A minibinder for a NifU N-terminal domain

The surface covered by this 66-residue minibinder combines short stretches of helix with neighboring loops, and offers hydrophobic side chains alongside a positively charged arginine. It belongs to a NIF system FeS cluster assembly NifU N-terminal domain-containing protein from Thermodesulfobacteriota. All structures and binding outcomes here are computed, not measured.

Target sequence: MRRRGSADGSVLTVGRRKKVSVNARPSPGQVGERFLWLARHPQNVGSLDNPSAKGVAVGQCGDSIEVSLQVDSGTIADIKVLPRGCVYTLVCASAMSQLVAGQGLDQALELDPQDVVTALGGLPEDHLHCARLAVNTLGEAIADYYRRVSHRGLVDPD

Starting binder: SIKEYFKELYEKYPDFFKELAESPEGIGVYNLMQFFLELPPEAFEEDMKELAKDIEEKLKEWLKRQ

Modelled complex:
């Protein structure tokens, strides 16, 4: 029989996964094995030498993410993320990078913070902003790419 | 407890944990340790034990280089 411990604080039960609105501290069961594995084995961490584009965004909590992209024929040939902050920001940046690696830019622009949350098996409500930061920073990097490409076209008409 | 063990290591080897947090291969281990330090001791007990083994292996290698 599984233990149904009564934990202190606010506990919200939603469907089969526990979703907890936490005020200060994470509770057991707020994150699953997909989150924990990626926290221990973050993917695509670092920066690219001479990238096609770079974006940086800072969240309200002060956490930041830098995204470096290598773009080849309109697709994301390589991506690196350099997060600063808590484990949630690290994991969200890493998960985002895996979701968009090898995708076309138009496809990557459709990435929603909920896609990151789903890939991780859920996030605590008070850390959903980390998924938004990851997606927003990707958008900044893609916008930077389009600005660079537009500038090159203006400079080299003939 | 395993949390007390993490706290003791963190206090005893601050330079090791600083280097761990600054490396691409170590940052995940460091952040997961910090996450576990905020949880009750019984939460994720098996994962904490696995993390402790990883930390001990990295610390052993770091100490050889000192």
């Amino acid at each position: 029989m599984r233990r149904r411990g009564s934990a202190d604080g606010s506990v919200l039960t939603v469907g089969r996964r526990k979703k907890v609105s936490v005020n200060a501290r994470p509770s057991p069961g707020q994150v699953g094995e997909r989150f924990l594995w990626l926290a221990r084995h973050p993917q695509n961490v670092g920066s690219l030498d001479n990238p096609s584009a770079k974006g940086v965004a800072v969240g309200q909590c002060g956490d930041s993410i830098e995204v470096s992209l290598q773009v080849d024929s309109g697709t994301i040939a390589d991506i690196k993320v350099l997060p600063r902050g808590c484990v949630y920001t690290l994991v969200c940046a890493s998960a985002m990078s895996q979701l968009v690696a090898g995708q076309g830019l138009d496809q990557a622009l459709e990435l929603d913070p909920q896609d990151v949350v789903t890939a991780l098996g859920g996030l605590p409500e008070d850390h959903l902003h980390c998924a938004r930061l990851a997606v927003n920073t990707l958008g900044e990097a893609i916008a930077d790419y389009y600005r660079r490409v537009s500038h090159r076209g203006l400079v080299d008409p003939d | 407890s395993i949390k007390e063990y993490f706290k003791e290591l963190y206090e005893k080897y601050p330079d090791f944990f600083k280097e761990l947090a600054e490396s691409p291969e170590g940052i995940g281990v460091y952040n997961l340790m910090q996450f576990f330090l905020e949880l009750p001791p019984e939460a994720f007990e098996e994962d904490m034990k696995e993390l402790a083994k990883d930390i001990e292996e990295k610390l052993k290698e770091w100490l050889k280089r000192q």

Each candidate is made from, and compared with, the best design so far, called the parent. Changes are always in the binder, and the residues they contact are the target's.

Q: What do Ile27 to Val, Phe44 to Tyr and Asp47 to Phe do together?

A: In the parent, Ile27 grazes target Leu90, Phe44 rests against Pro28, Val31 and Leu36, and Asp47 brushes Leu36. The candidate ranks far lower and is dropped. It has no reliable modelled placement, so any explanation, such as crowding near target Leu36, is tentative.

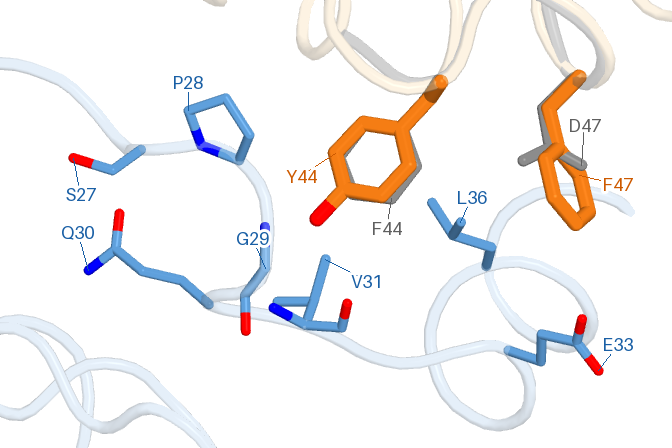
Phe44 to Tyr and Asp47 to Phe, overlaid on the parent's pose near target Val31 and Leu36, with old side chains gray, new ones orange and target residues blue. These views use one predicted model apiece and draw its polar contacts as dashes; the discussion ignores those that don't recur across predictions.

Q: How about Gly28 to Glu, Phe36 to Tyr and Asp54 to Tyr?

A: Gly28 lies just within reach of target Ala39, Pro42 and Leu90, Phe36 contacts Leu36, and Asp54 forms a salt bridge with Arg40. Predicted binding is sharply reduced, with no trustworthy complex. Tyrosine cannot replace the acid's charge, and glutamate may not fit where glycine sat.

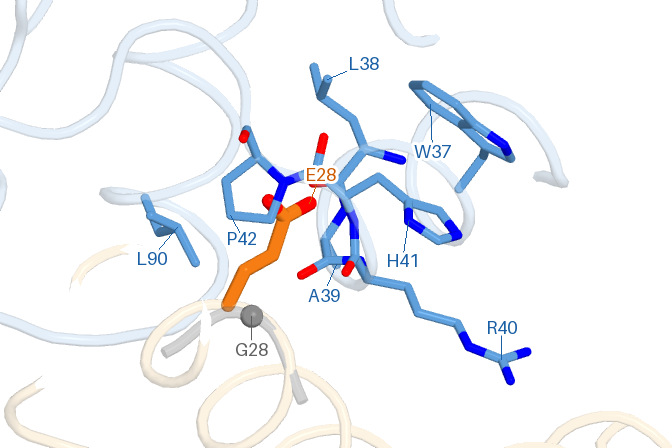
Gly28 to Glu, overlaid on the parent's pose near target Ala39, Pro42 and Leu90.

Q: What follows from Gly28 to Ile, Phe35 to Tyr and Leu39 to Lys?

A: Gly28 faces target Ala39 and Leu90, Phe35 nestles among Pro26, Val31, Val87 and Tyr88, and Leu39 leans on Pro26. The set is predicted to be very harmful, and its docking is uncertain. Bulk at the glycine is again a suspect, as is charge replacing a hydrophobic contact.

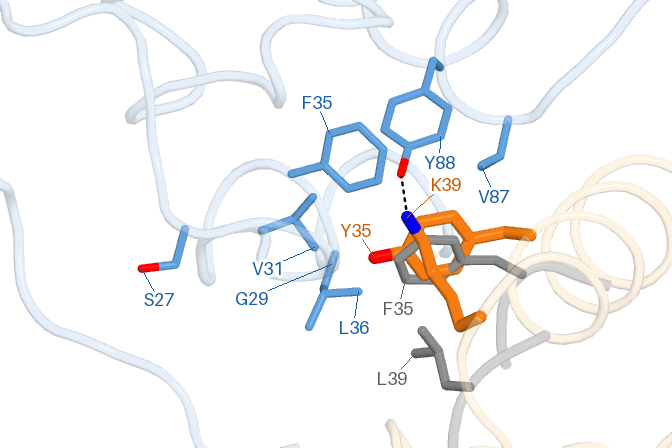
Phe35 to Tyr and Leu39 to Lys, with target Val31, Val87 and Tyr88.

Q: What happens with Phe35 to Met, Leu39 to Phe and Pro40 to Phe?

A: Phe35 and Leu39 share target Pro26, while Pro40 has no lasting partner. This candidate comes out far behind in the prediction, without a dependable pose. Methionine may fill the ring's space poorly, and losing proline may loosen the binder's loop.

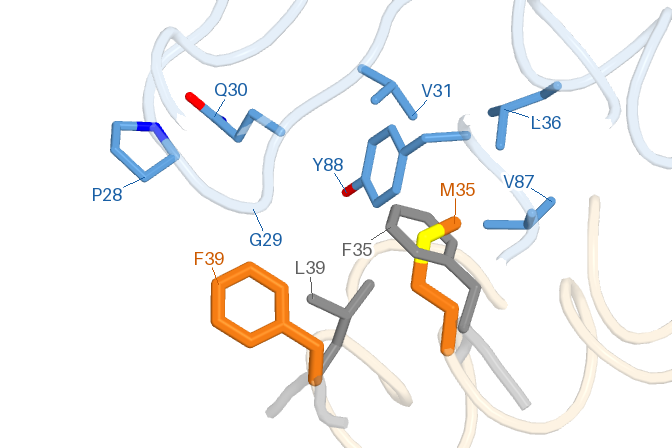
Phe35 to Met and Leu39 to Phe, near target Val31, Val87 and Tyr88.

Q: And Glu38 to Ile, with Leu39 to Phe and Pro40 to Phe?

A: Glu38 skims target Pro26, where Leu39 rests, and Pro40 stays clear. The candidate ranks much lower, with no convincing placement. Binder Phe35 is intact this time, which casts suspicion on the two loop phenylalanines.

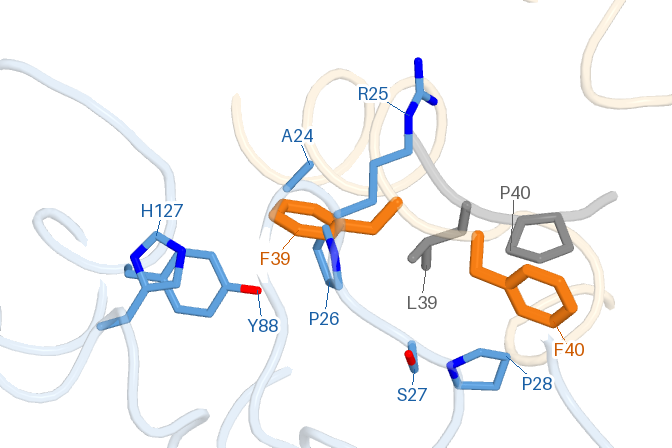
Leu39 to Phe and Pro40 to Phe, overlaid on the parent's pose near target Pro26 and Pro28.

Q: How do Phe44 to Ile, Glu50 to Asp and Leu51 to Gln fare?

A: Phe44 covers target Pro28, Val31 and Leu36, Glu50 pairs with Arg40, and Leu51 grazes that arginine. Predicted binding is greatly reduced, so the starting design remains the parent. With no credible complex to inspect, the cause is unclear.

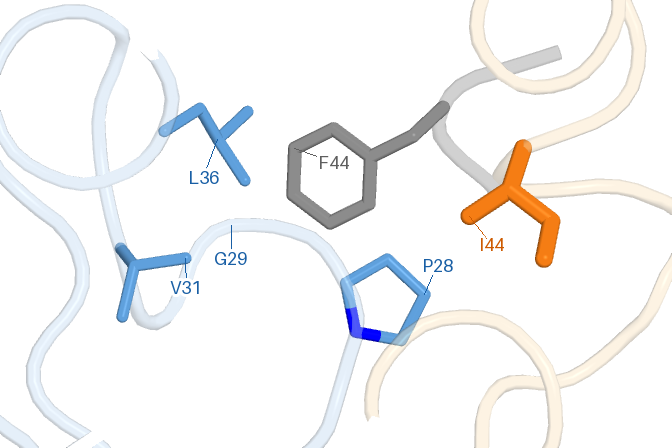
Phe44 to Ile, overlaid on the parent's pose near target Pro28, Val31 and Leu36.

Q: What comes of Asn31 to Leu, Glu42 to Asp and Asp54 to Glu?

A: Asn31 sits against target Val87, Glu42 has no regular contact, and Asp54 is salt-bridged to Arg40. The candidate comes out far ahead in the prediction and becomes the parent. In a shifted pose, Leu31 contacts both Val87 and Leu90, Asp42 brushes Val14, Gly15 and Arg16, and Glu54 keeps the salt bridge. Leucine probably suits that hydrophobic pair better than a polar amide does, though no change is tested alone.

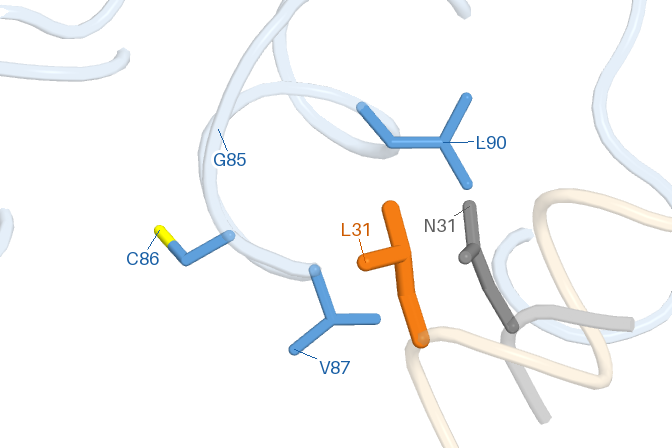
Asn31 to Leu, beside target Val87 and Leu90.

Q: What is the effect of Val29 to Tyr, Phe44 to Gln and Leu51 to Phe?

A: Val29 skims target Ala39 and Arg40, Phe44 now lies on Val31 and Leu36, and Leu51 grazes Arg40. Predicted binding is improved, and all three are carried forward. The pose moves again: Tyr29 lies against Arg40, Gln44 contacts Val31 and hydrogen-bonds to its backbone, and Phe51 stays marginal.

Binder Leu32 gains contact with target Leu36, and Glu54 settles against Arg40. The new ring contact and hydrogen bond may outweigh the losses, which are Glu50's salt bridge, Pro24's contact with target Val45 and Phe36's with Leu36.

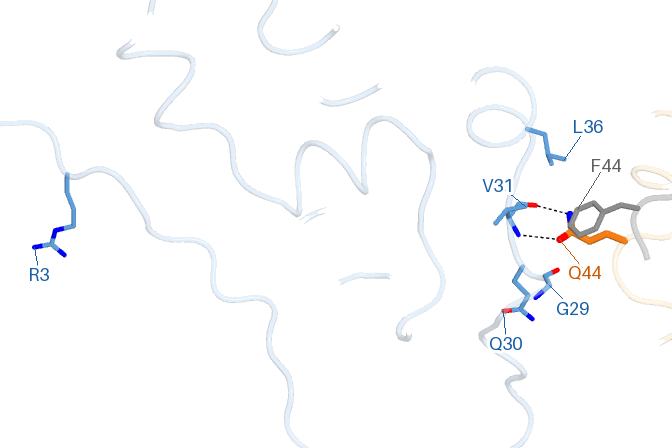
Phe44 to Gln, near target Gln30, Val31 and Leu36.

Q: Where do Gln34 to Lys, Phe35 to Tyr and Leu63 to Lys lead?

A: Only Phe35 engages the target, at Val31, Val87 and Tyr88. Predicted binding is essentially unchanged, and the parent stays. Tyr35 retains those contacts and hydrogen-bonds to Val31's backbone, while neither lysine finds a partner. Binder Leu39 loses target Gly29, perhaps offsetting the new bond.

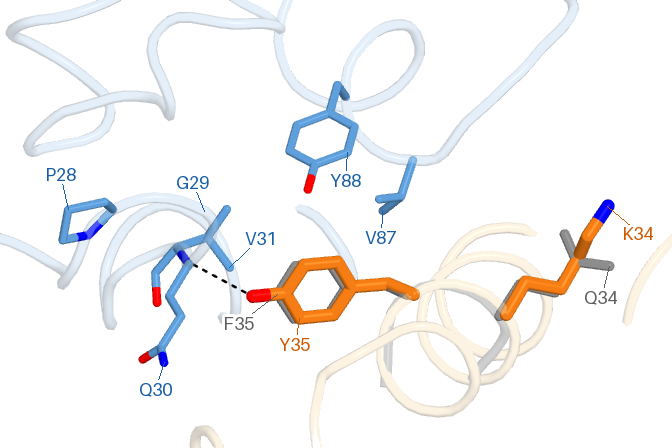
Phe35 to Tyr and Gln34 to Lys, near target Val31, Val87 and Tyr88.

Q: What about Leu32 to Phe with Glu50 to Leu?

A: Leu32 fits against target Leu36, Ala39 and Arg40, and Glu50 only brushes Arg40. The pair is predicted to be strongly harmful, leaving no reliable pose. A rigid ring may be too large here, and removing an acid near the arginine could also cost something.

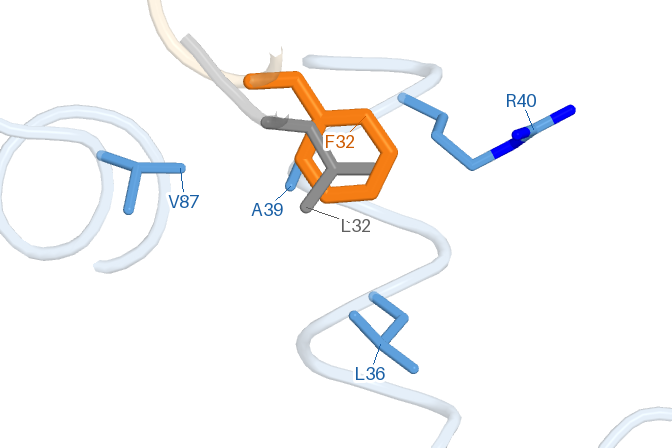
Leu32 to Phe, with target Leu36, Ala39 and Arg40.

Q: How does Phe35 to Tyr do with just Leu63 to Lys?

A: Phe35 touches target Val31, Val87 and Tyr88, and Leu63 is off the interface. The pair is predicted to be harmless, ranking about level, and is not kept. Tyr35 bonds to the backbones of Gly29 and Val31, while binder Leu39 again loses Gly29. Extra hydrogen bonds need not bring a net gain.

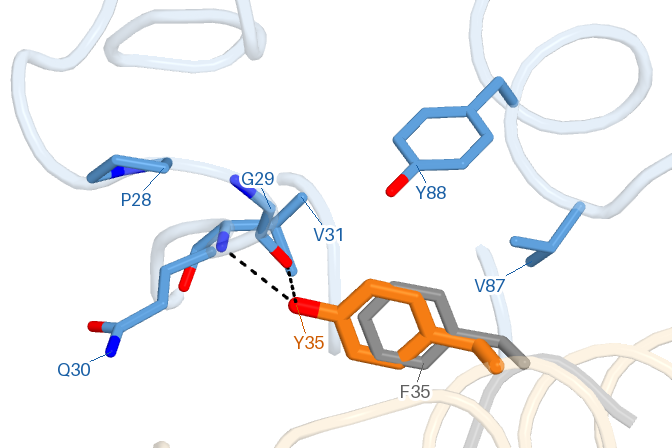
Phe35 to Tyr, near target Gly29, Val31 and Tyr88.

Q: What results from Tyr29 to Thr and Gln44 to Tyr?

A: Tyr29 rests on target Arg40, and Gln44 bonds to Val31's backbone. The candidate ranks far lower. Thr29 merely grazes Ala39. Tyr44 keeps the bond and reaches Leu36, but binder Leu32 loses Leu36 and Leu39 loses Gly29. Uncovering the arginine may hurt, as may the larger residue at binder position 44.

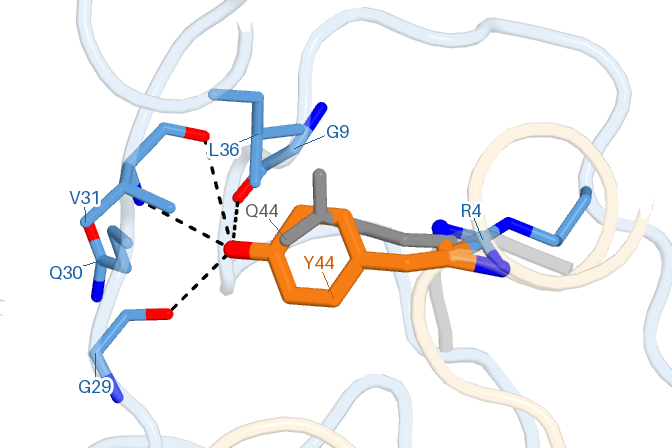
Gln44 to Tyr near target Val31 and Leu36, with the parent laid onto the new pose.

Q: And Tyr29 to Leu, Gln44 to Tyr and Asp47 to Phe?

A: These residues contact target Arg40, Val31 and Leu36, respectively. Predicted binding is heavily reduced. Leu29 still meets Arg40, Tyr44 bonds to Gly29's backbone instead, and both new rings press on Leu36, with Phe47 also reaching Arg40. Binder Leu32, Leu39 and Glu54 lose packing, though Pro24 gains target Val45. The rings may displace more useful contacts.

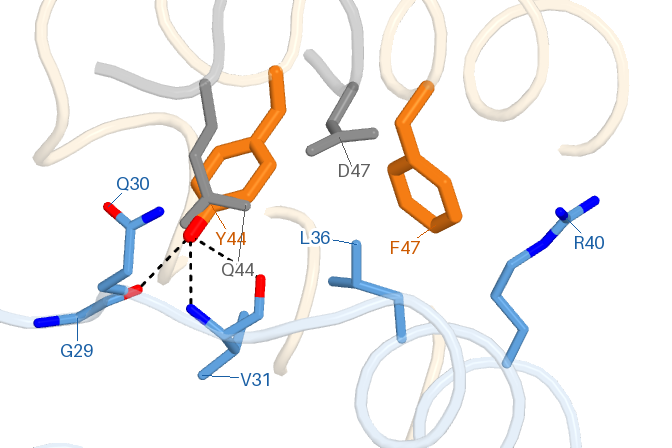
Gln44 to Tyr and Asp47 to Phe, with target Gly29, Leu36 and Arg40.

Q: What do Leu31 to Phe, Glu50 to Pro and Glu54 to Asp bring?

A: Leu31 covers target Val87 and Leu90, Glu50 skims Arg40, and Glu54 both lies against it and pairs with its charge. The candidate comes out far behind in the prediction. Phe31 adds Gly85 and Cys86, while Asp54 keeps only the salt bridge. The contacts hardly explain so large a drop; proline may disturb the binder's fourth helix.

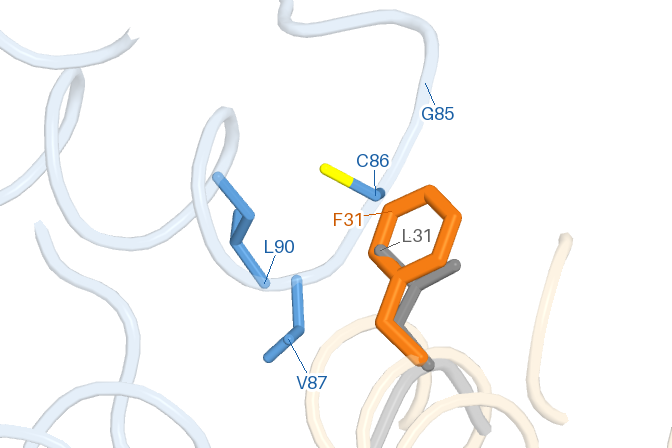
Leu31 to Phe, with target Gly85, Cys86, Val87 and Leu90.

Q: What happens when Phe6 to Leu accompanies Phe35 to Tyr?

A: Phe6, in the binder's first helix, has no stable target contact, while Phe35 meets Val31, Val87 and Tyr88. The pair is predicted to be helpful, giving a new parent. Tyr35 again adds bonds to the Gly29 and Val31 backbones, and binder Leu39 releases Gly29. Similar contacts brought no gain earlier, so they do not explain this one. Leu6, still off the interface, may act through the binder's fold, or the earlier Lys63 may have masked a benefit.

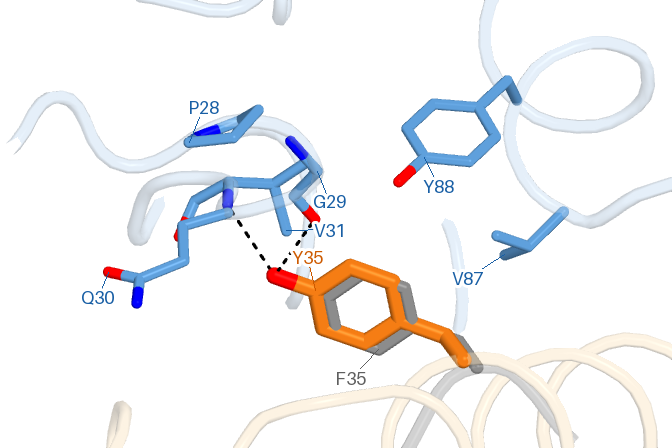
Phe35 to Tyr, near target Gly29, Val31 and Val87.

Q: How do Leu31 to Ser and Phe51 to Ala compare?

A: Leu31 now spans target Cys86, Val87 and Leu90, and Phe51 brushes Arg40. The candidate ranks much lower. Ser31 retains only Val87, and Ala51 loses touch with the target. Serine probably leaves the hydrophobic patch exposed, and alanine may weaken the binder's own packing.

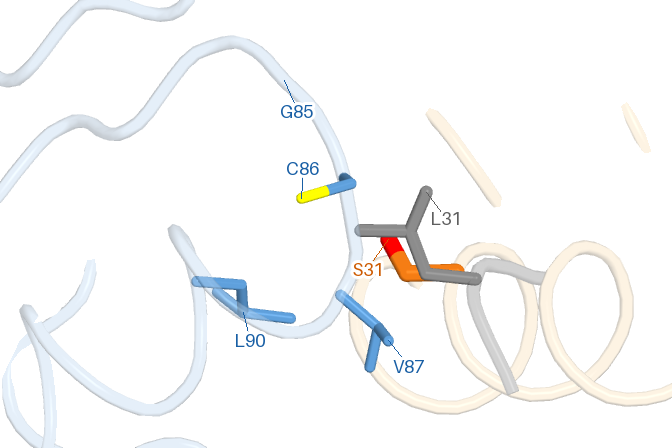
Leu31 to Ser, beside target Cys86, Val87 and Leu90.

Q: What about Leu31 to Ser, Tyr35 to Phe and Gln44 to Tyr?

A: Leu31 covers target Cys86, Val87 and Leu90, Tyr35 bonds to Gly29 and Val31, and Gln44 contacts Gln30 and bonds to Val31. Predicted binding is greatly reduced. Ser31 again reaches only Val87, Phe35 forfeits the hydrogen bonds, and Tyr44 keeps its bond but meets Leu36, which binder Asp47 loses. Each could contribute.

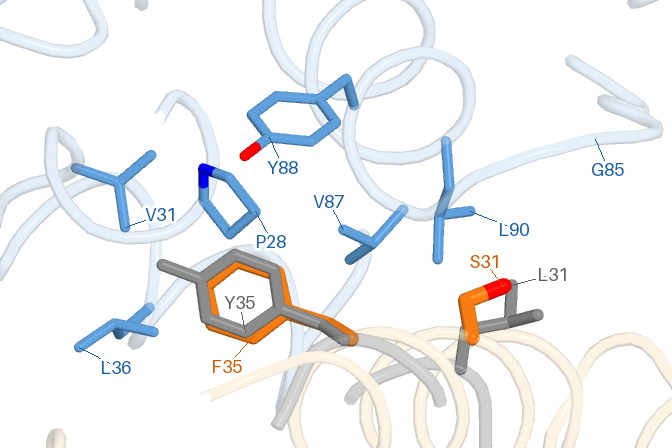
Tyr35 to Phe and Leu31 to Ser, with target Val31, Val87 and Leu90.

Q: What follows from Gly28 to Val, Phe36 to Tyr and Gln44 to His?

A: Gly28 skims target Ala39 and Leu90, Phe36 grazes Leu36, and Gln44 holds Gln30 and Val31. The set is predicted to be very harmful, with no dependable complex. Like the earlier replacements of this glycine, valine may keep the binder's helix from approaching closely.

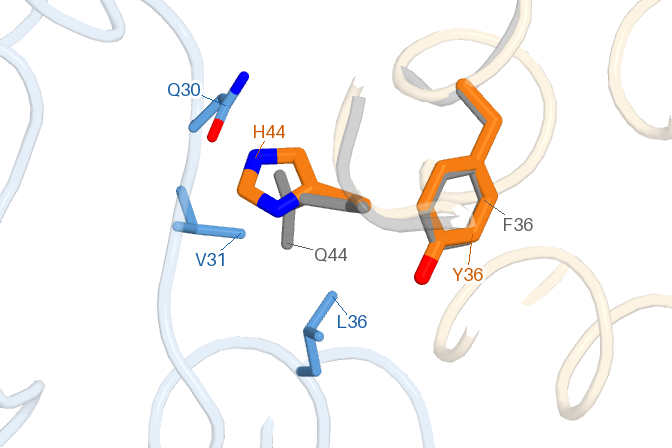
Gln44 to His and Phe36 to Tyr, overlaid on the parent's pose near target Gln30, Val31 and Leu36.

Q: What is the effect of Tyr35 to Thr and Phe36 to Met?

A: Tyr35 sits among target Val31, Val87 and Tyr88 and bonds to the loop backbone, while Phe36 brushes Leu36. The candidate comes out far behind in the prediction. Thr35 only grazes Val87, and Met36 has no lasting contact. As the pose shifts, binder Pro24 and Ile27 gain target Val45 and Leu90, but Gln44 and Asp47 lose their holds. The missing ring probably unseats this side of the interface.

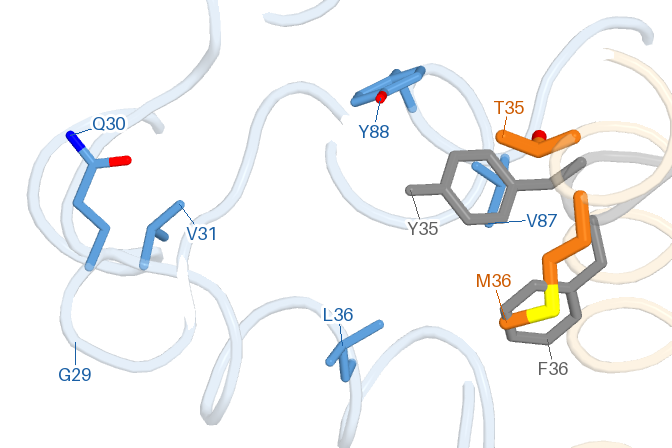
Tyr35 to Thr and Phe36 to Met, near target Val31, Leu36 and Val87.

The best design overall is the candidate combining Phe6 to Leu with Phe35 to Tyr. It also inherits Tyr29, Leu31, Asp42, Gln44, Phe51 and Glu54, ranks far higher than the start, and has a confidently modelled interface.

Final binder: SIKEYLKELYEKYPDFFKELAESPEGIGYYLLMQYFLELPPDAQEEDMKEFAKEIEEKLKEWLKRQ

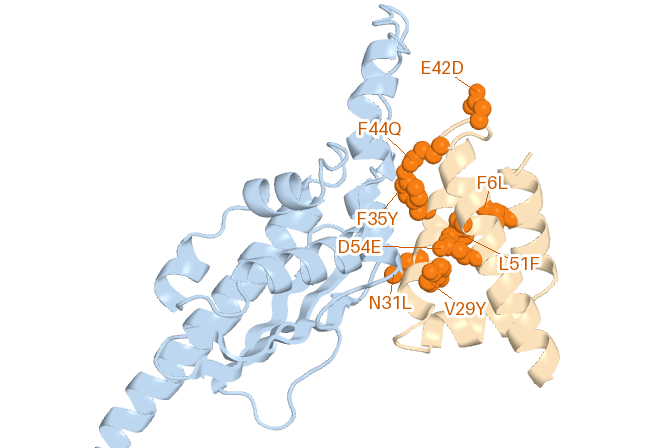
The final complex, with the target pale blue, the binder pale orange and side chains that differ from the start as orange spheres.

For this target, the predictions favor leucine at binder position 31, covering target Cys86, Val87 and Leu90, and at 32, against Ala39, Arg40 and Val87. They favor an aromatic ring at binder position 35 among target Val31, Val87 and Tyr88, where tyrosine also bonds to the backbone. Binder Gln44 supplies another backbone bond, Asp47 rests on target Leu36, and Tyr29 and Glu54 meet target Arg40 with a ring and a negative charge.

The predictions disfavor candidates with a larger residue at binder position 28, serine at 31, threonine at 35, or new rings at 32, 39, 40, 44 or 47. Because the changes come in groups, these are patterns rather than isolated effects.